Our target is a macro domain-containing protein from the Lymnaeoidea, a group of freshwater snails, and this sequence may be just one domain of it: MELAIKNSDLFLCNESISLAHCVSEDLTMGKGIAVEFKKRFGKVEELKQQKAMVGQVAKLKVGDRHVYYLVTKEKHNDKPNITTLKFCLREMRDHCVAHGINELAMPKIGCGLDGLAWEDVQKLIITVFKETNIKVTIYDI

We start from this 67-residue minibinder: QGRRINVYLFADNNAERPRVLAAAEAIAAAYRGLGFRVEIEERSHPDPLSPDPNRRFYIFRVTAVEQ

The two are predicted to dock like this:
């Protein structure tokens, strides 16, 4: 695996590169970068019908790109923990491998409003993806 | 109807499953003793990177609804 950090807007990356971000199980997407995911990709009812629970991942396919919705907490005002993020990341990794996805772009997931320390999240990403050939790029503005 | 409460528990492998399920069952029993209707849902998926083809990850959701 490869991990890179860019100081740039996530949504300016190549449209063939798959995306990931964290959401609550209620799929409110009312704060932070999730507002842009909701605006750009919509399909909230399609995501709800997947019935992903805390620790699982909802998914959209947009052309050759997959958009991953990591369900890290129950309600929009809750805080995730590192264990739920670990389970989400493993499910996303397995889906990427099964579908030949070699590049992921994401923000500093679980950090900021969600309150996880980036050092812990970065170590977790490395651990989960280390046996894959996936390039993970973190977009931090 | 009253409050709806969800509690999520995680097992990293098959060996942890019995202990984590027992914890979920204990939580369910506690809520039933308080008059809640309680359901436990189990989900699992294999670990495709494990050399053990039987290794699975488990998520339990205990849902308690106040009557």
């Amino acid at each position: 695996m490869e991990l890179a950090i860019k100081n740039s807007d996530l949504f300016l990356c190549n449209e063939s590169i798959s995306l990931a971000h964290c959401v609550s199980e209620d799929l409110t997407m009312g704060k932070g970068i999730a507002v842009e995911f909701k605006k750009r990709f919509g399909k909230v009812e399609e995501l709800k019908q997947q019935k992903a629970m805390v620790g699982q991942v909802a998914k959209l396919k947009v052309g050759d790109r997959h958009v991953y919705y990591l369900v890290t907490k129950e309600k929009h005002n809750d805080k995730p923990n590192i264990t739920t993020l670990k389970f989400c990341l493993r499910e996303m990794r397995d889906h990427c491998v099964a579908h030949g996805i070699n590049e992921l772009a994401m923000p500093k997931i679980g950090c900021g409003l969600d309150g996880l320390a980036w050092e812990d999240v970065q170590k977790l990403i490395i651990t989960v993806f280390k046996e894959t050939n996936i390039k993970v790029t973190i977009y931090d503005i | 109807q009253g409050r709806r409460i969800n509690v999520y528990l995680f097992a990293d492998n098959n060996a942890e499953r019995p202990r984590v399920l027992a914890a979920a069952e204990a939580i369910a029993a506690a809520y039933r003793g308080l008059g809640f209707r309680v359901e436990i849902e189990e989900r699992s998926h294999p670990d495709p990177l494990s050399p053990d083809p039987n290794r699975r990850f488990y998520i339990f959701r205990v849902t308690a609804v106040e009557q």

The site on the target includes a helix bearing Phe87, Arg90, Arg93 and Asp94, a stretch from Lys51 to Gln56, and the loop residues Glu25, Glu74 and Glu131. The binder meets it with three strands and their loops. Every structure and outcome here is a model's prediction, and nothing has been measured in the lab. Each variant is made from the running best and compared with it. The residues we swap are always the binder's, and their partners are the target's.

We begin with phenylalanine 57 to tyrosine, on the third strand, where the ring rests against Phe87 and Arg90. The modelled interface improves, and this becomes the running best. Tyr57 keeps both contacts and adds none, so the gain has no clear explanation, though a hydroxyl may suit the charged surroundings.

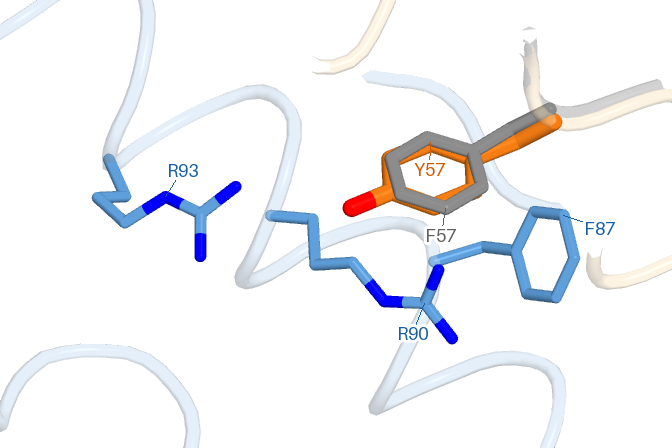
Phenylalanine 57 to tyrosine beside target Phe87, Arg90 and Arg93, with the old side chain gray, the new one orange and the target's residues blue. Dashes in these pictures mark polar contacts in a single prediction; only those that persist from model to model count as bonds in the text.

Next come histidine 45 to asparagine and arginine 61 to leucine. His45, on the second strand, lies against Glu91, while Arg61, on the third, forms a salt bridge with Glu25 and leans on Met53. The pair is predicted to bind worse. Asn45 only grazes Glu91, and Leu61 keeps Met53 but cannot pair with an acid. Either loss could be responsible.

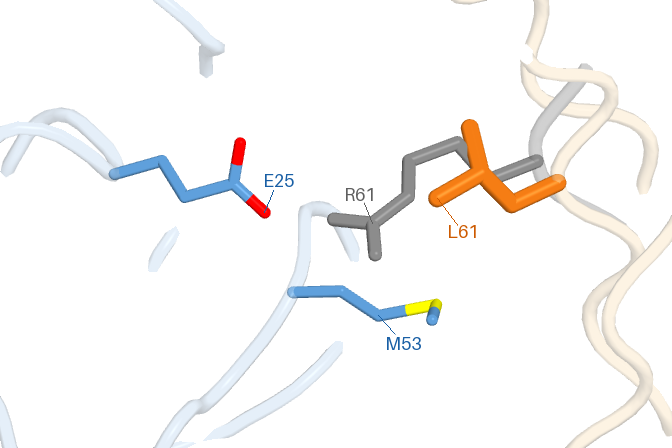
Arginine 61 to leucine, with target Glu25 and Met53.

In a binder loop, we swap proline 48 to alanine and leucine 49 to valine. These residues touch Asp94 and Arg93, respectively. Together the swaps are predicted to be advantageous, and we carry both forward. Unlike proline, alanine has a backbone NH, and its backbone now hydrogen-bonds to Asp94. Val49 reaches Glu131 as well as Arg93, and the binder's Arg55 gains a salt bridge to Glu131. The loop probably sits better, though we cannot divide the credit.

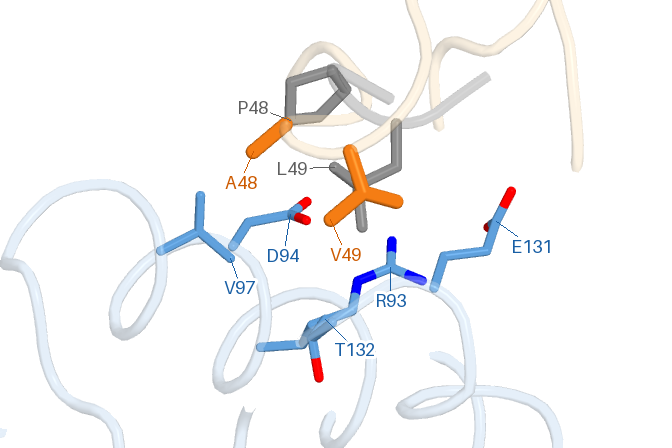
Proline 48 to alanine and leucine 49 to valine, near target Arg93, Asp94 and Glu131.

Now take tyrosine 8 to isoleucine with arginine 43 to histidine. Tyr8, on the first strand, hydrogen-bonds to Glu25 and contacts Val54 and Glu74. Arg43, on the second, lies along Met53 and hydrogen-bonds to Gln56 and the Lys51 backbone. The modelled interface deteriorates sharply. Ile8 retains only Val54, and His43 only Met53, suggesting that the longer side chains' polar tips matter.

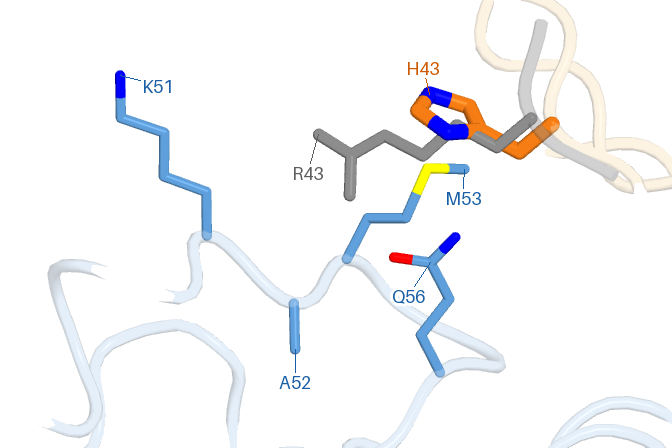
Arginine 43 to histidine, with target Lys51, Met53 and Gln56.

Another variant combines tyrosine 8 to lysine, glutamate 41 to serine and valine 49 to tyrosine. Tyr8 sits among Glu25, Val54 and Glu74, Glu41 against Met53, and Val49 against Arg93 and Glu131. By the model, it is far less likely to bind. It cannot be placed reliably on the target, leaving no contacts to interpret.

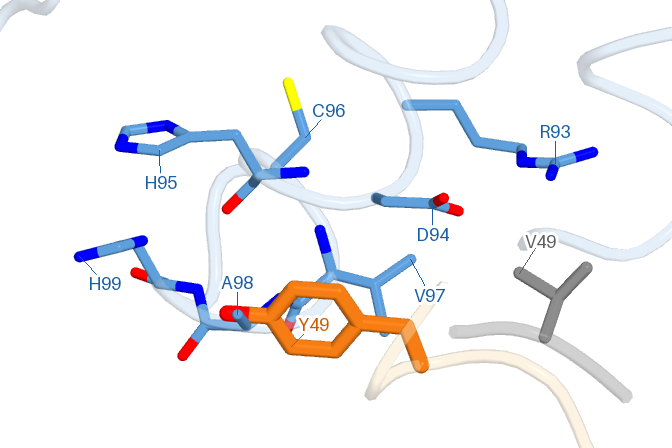
Valine 49 to tyrosine, laid onto the earlier design's pose, near target Arg93, Asp94 and Val97.

What about histidine 45 to valine with valine 49 to alanine? His45 now hydrogen-bonds to Asp94, and Val49 touches Arg93 and Glu131. This is predicted to be very damaging. Both replacements merely brush the target, and the binder's Arg55 loses its bridge to Glu131. The smaller side chains probably leave this region poorly supported.

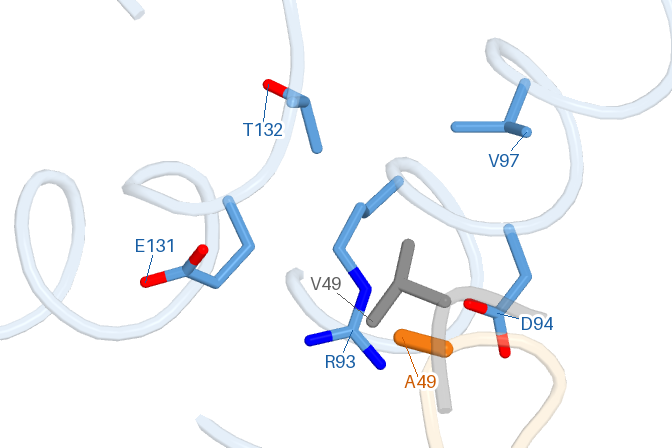
Valine 49 to alanine, near target Arg93, Asp94 and Glu131.

We then combine valine 49 to alanine, isoleucine 59 to valine and arginine 61 to asparagine. Val49 meets Arg93 and Glu131, Ile59 nestles against Met53, Gly55 and Phe87, and Arg61 pairs with Glu25. Predicted binding is much worse, and the model settles on no dependable arrangement. Shortening all three may remove too much contact at once.

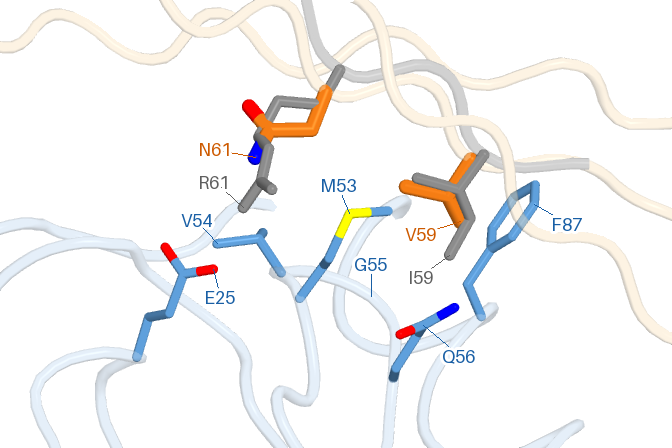
Isoleucine 59 to valine and arginine 61 to asparagine, with target Glu25, Met53, Gly55 and Phe87.

Consider phenylalanine 10 to histidine, alanine 48 to proline and arginine 61 to lysine. Phe10, on the first strand, covers Thr83, Thr84 and Phe87, the Ala48 backbone bonds to Asp94, and Arg61 bridges to Glu25. The variant is much less likely to bind, by the model, and its position is uncertain. Keeping a positive charge at 61 does not suffice in this combination, where a more polar ring at 10 and the missing NH at 48 are also suspects.

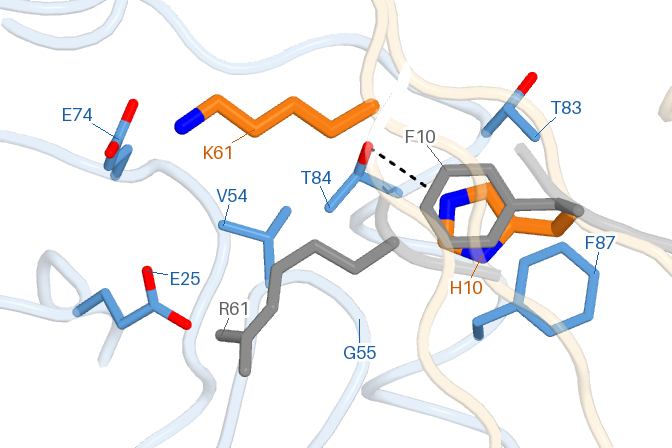
Phenylalanine 10 to histidine and arginine 61 to lysine, with target Glu25, Thr83, Thr84 and Phe87.

Tyrosine 58 to leucine changes a third-strand residue that hardly reaches Phe87. Here the modelled interface deteriorates. Leu58 is just as marginal, but the binder's Val49 and Arg55 both lose Glu131, while its Tyr57 gains a hydrogen bond to Arg93. The effect looks indirect, perhaps through the ring's support of the binder's own fold.

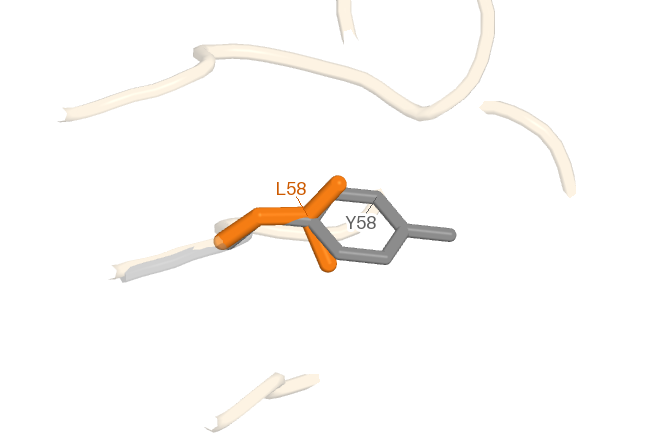
Tyrosine 58 to leucine, with no target residue close enough to draw.

Now we pair valine 49 to tyrosine with arginine 61 to isoleucine, changing the residue beside Arg93 and Glu131 and the one bridging to Glu25. The design is predicted to bind far worse, with no trustworthy placement. A bulky ring may crowd the loop, and isoleucine cannot supply a salt bridge.

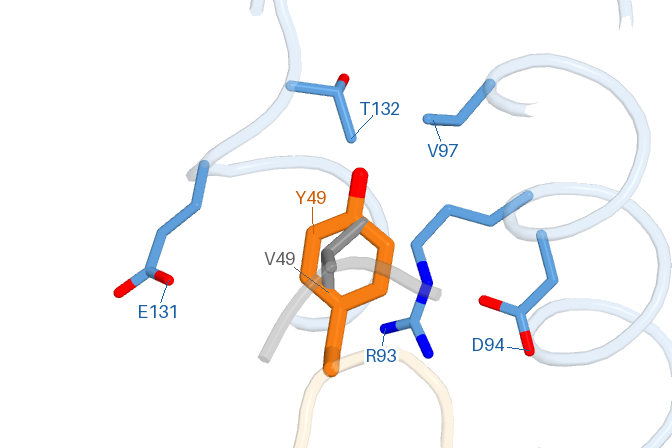
Valine 49 to tyrosine, near target Arg93, Asp94 and Glu131.

Arginine 61 to leucine, on its own, tests the residue that touches Glu25 and Met53. The swap is predicted to be severely damaging. Leu61 still meets Met53, but the salt bridge is gone, and the binder's Tyr8, Asp12 and Glu41 stop packing against Glu74, Phe87 and Met53, respectively. The charge pair seems to help seat the whole sheet.

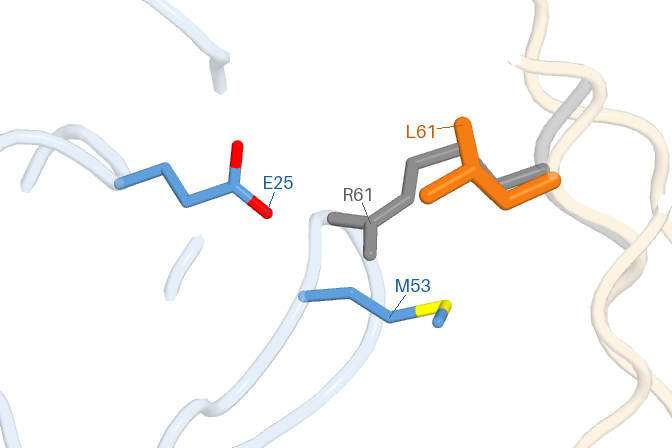
Arginine 61 to leucine as a single swap, beside target Glu25 and Met53.

Next are alanine 48 to isoleucine and arginine 61 to glutamine, whose present partners include Asp94 and Glu25, respectively. The modelled interface deteriorates greatly. Ile48 reaches Val97 but loses the backbone bond to Asp94, and neutral Gln61 keeps only Met53. Extra hydrophobic contact apparently cannot replace those polar links.

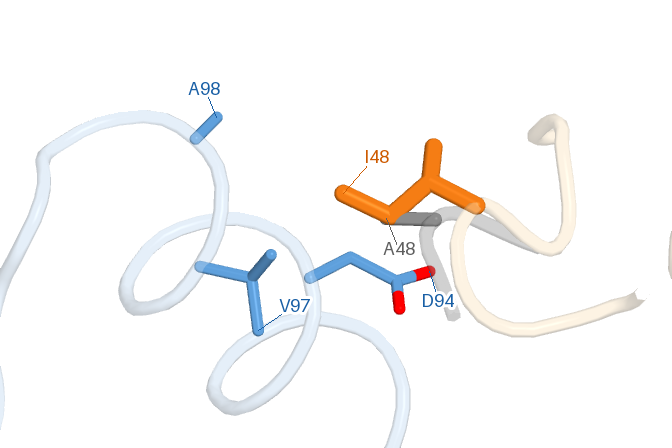
Alanine 48 to isoleucine, with target Asp94, Val97 and Ala98.

Aspartate 47 to methionine alters a loop residue that forms a salt bridge with Arg93 but also sits near the like-charged Asp94. By the model, the result is less likely to bind. Met47 scarcely touches either, and the loop loses its contacts with Glu131. The bridge was probably worth more than the repulsion cost.

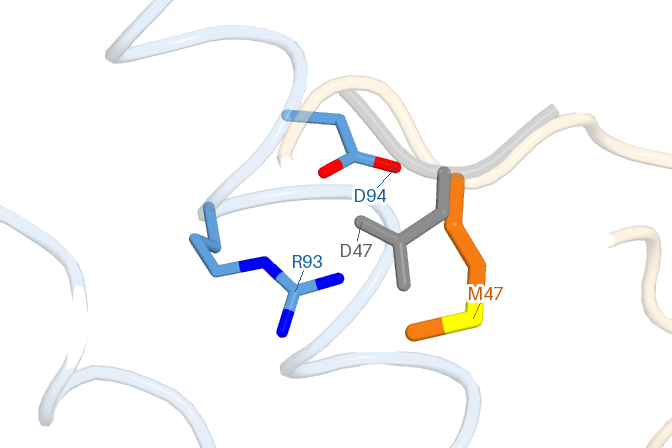
Aspartate 47 to methionine, beside target Arg93 and Asp94.

We turn to phenylalanine 10 to valine with arginine 61 to leucine. Phe10 spans Thr83, Thr84 and Phe87, and Arg61 holds Glu25. Predicted binding falls steeply, and no reliable complex emerges. Leu61 was already very costly alone, so we cannot tell what the smaller residue at 10 contributes.

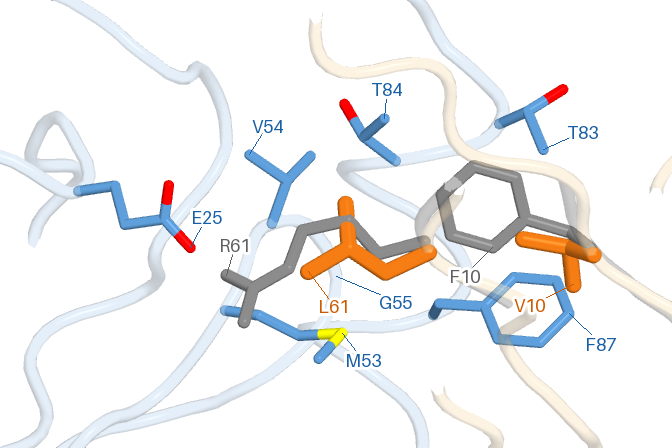
Phenylalanine 10 to valine and arginine 61 to leucine, laid onto the earlier design's pose, with target Glu25, Met53, Thr83 and Phe87.

Proline 46 to arginine changes a second-strand residue in only glancing contact with Asp94. This is predicted to bind better and becomes the running best. Arg46 is equally peripheral, but the binder's Tyr57 now hydrogen-bonds to Asp94 and the backbones of Arg90 and Glu91, while the loop gives up Glu131. Removing proline's constraint may let the binder settle differently against the helix.

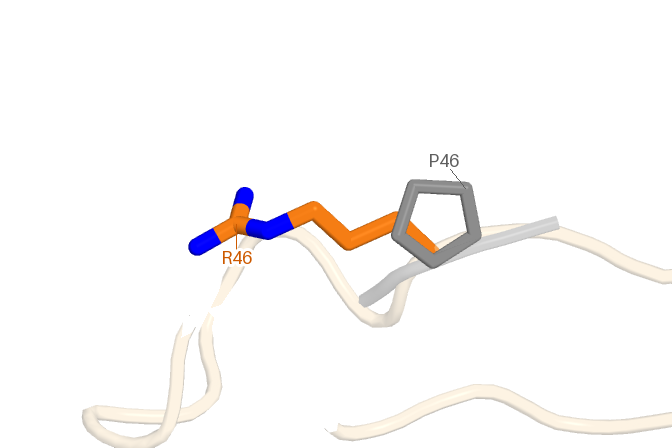
Proline 46 to arginine, with no target residue near enough to show.

Now come tyrosine 8 to phenylalanine, phenylalanine 10 to leucine and glutamate 41 to isoleucine. Tyr8 touches Glu25, Val54 and Glu74, Phe10 covers Thr83, Thr84 and Phe87, and Glu41 rests on Met53. The combination is predicted to be highly damaging. Lacking the hydroxyl, Phe8 keeps only Val54, while Leu10 loses Thr84 and Ile41 hardly meets Met53. The binder's Asp12 also loses its salt bridge to Lys86, so the sheet probably fits less closely overall.

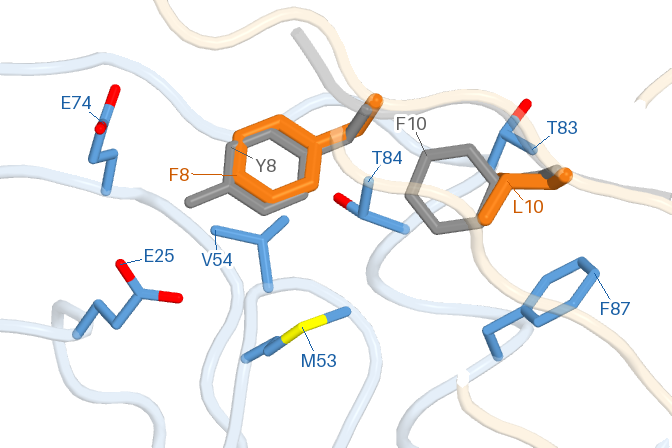
Tyrosine 8 to phenylalanine and phenylalanine 10 to leucine, with target Glu25, Val54, Thr84 and Phe87.

We also try leucine 34 to arginine, serine 44 to valine and tyrosine 58 to phenylalanine. Leu34, in the binder's helix, and Ser44, on its second strand, have no lasting target contact, and Tyr58 only skims Phe87. The modelled interface improves, and all three join the running best. None gains a contact, but the binder's His45 shifts from Asp94 to hydrogen-bond with Gln56. Valine favors strands and phenylalanine preserves the ring, so a steadier fold is plausible, though no single swap can be credited.

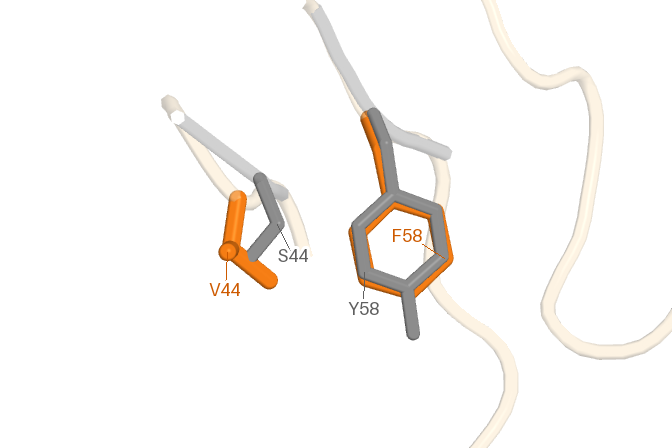
Serine 44 to valine and tyrosine 58 to phenylalanine, with no target residue within drawing distance.

Take asparagine 6 to methionine, aspartate 47 to serine and alanine 48 to valine. Asn6, on the first strand, hydrogen-bonds to Glu74, Asp47 bridges to Arg93, and the Ala48 backbone bonds to Asp94. The model makes this variant far less likely to bind. Met6 touches Glu74 without bonding, Ser47 offers Arg93 only a neutral hydrogen bond, and Val48 reaches Val97 but loses the backbone bond. These weakened polar links probably add up.

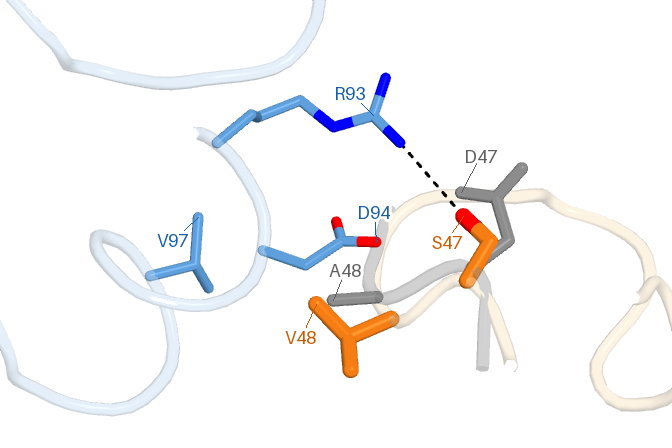
Aspartate 47 to serine and alanine 48 to valine, with target Arg93, Asp94 and Val97.

Then we have tyrosine 8 to phenylalanine, phenylalanine 10 to leucine and arginine 43 to phenylalanine. Tyr8 bonds to Glu25, Phe10 spans Thr83, Thr84 and Phe87, and Arg43 bonds to Gln56 and the Lys51 backbone. It is predicted to bind much worse. Phe8 keeps only Val54, Leu10 loses Thr84, Phe43 keeps only Met53, and the binder's Tyr57 loses its hydrogen bonds to the helix. Nonpolar contact again seems a poor substitute for hydrogen bonding.

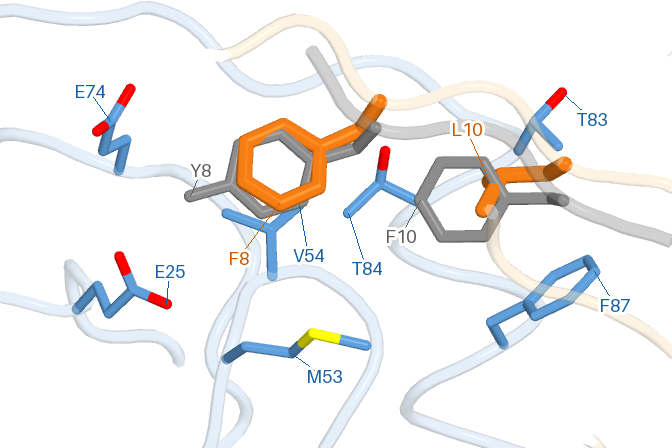
Tyrosine 8 to phenylalanine and phenylalanine 10 to leucine, near target Glu25, Glu74, Thr83 and Phe87.

The best design overall carries Arg34, Val44, Arg46, Ala48, Val49, Tyr57 and Phe58. It is predicted to bind far better than the starting design, with a confidently modelled interface: QGRRINVYLFADNNAERPRVLAAAEAIAAAYRGRGFRVEIEERVHRDAVSPDPNRRYFIFRVTAVEQ

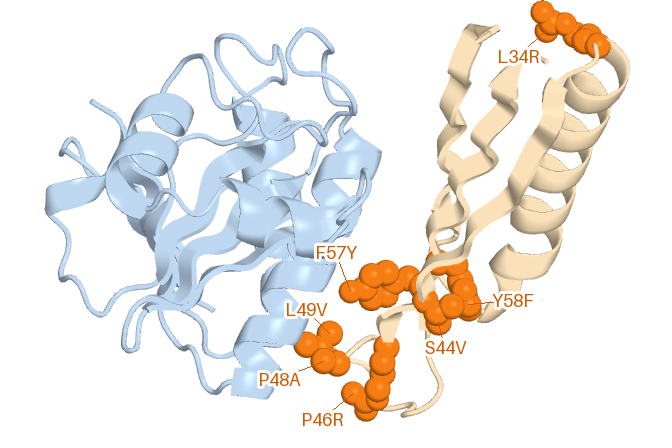
The whole final complex, with the target pale blue, the binder pale orange and side chains that differ from the start as orange spheres.

So what does this target want? The predictions favor a hydrophobic center, with the binder's Phe10, Tyr57 and Ile59 around the target's Phe87, bordered by well-matched polar groups. On one side, they favor Arg61 and Tyr8 meeting the target's Glu25, Asn6 meeting its Glu74, and Arg43 and His45 reaching its Gln56. Along the target's helix, they favor acids at binder positions 12 and 47, facing Lys86, Arg90 and Arg93, and a tyrosine at 57 whose hydroxyl can reach Asp94. Just outside the contact surface, they favor arginine over proline at 46 and an aromatic ring at 58, and in the loop, a compact alanine and valine at 48 and 49.

The predictions argue against removing the charges at 61 and 47, which single swaps show directly. With less certainty, because those swaps came in groups, they also disfavor shrinking the side chain at 10, enlarging 48 or 49, and trading hydrogen-bonding side chains for nonpolar ones at 6, 8, 43 and 45.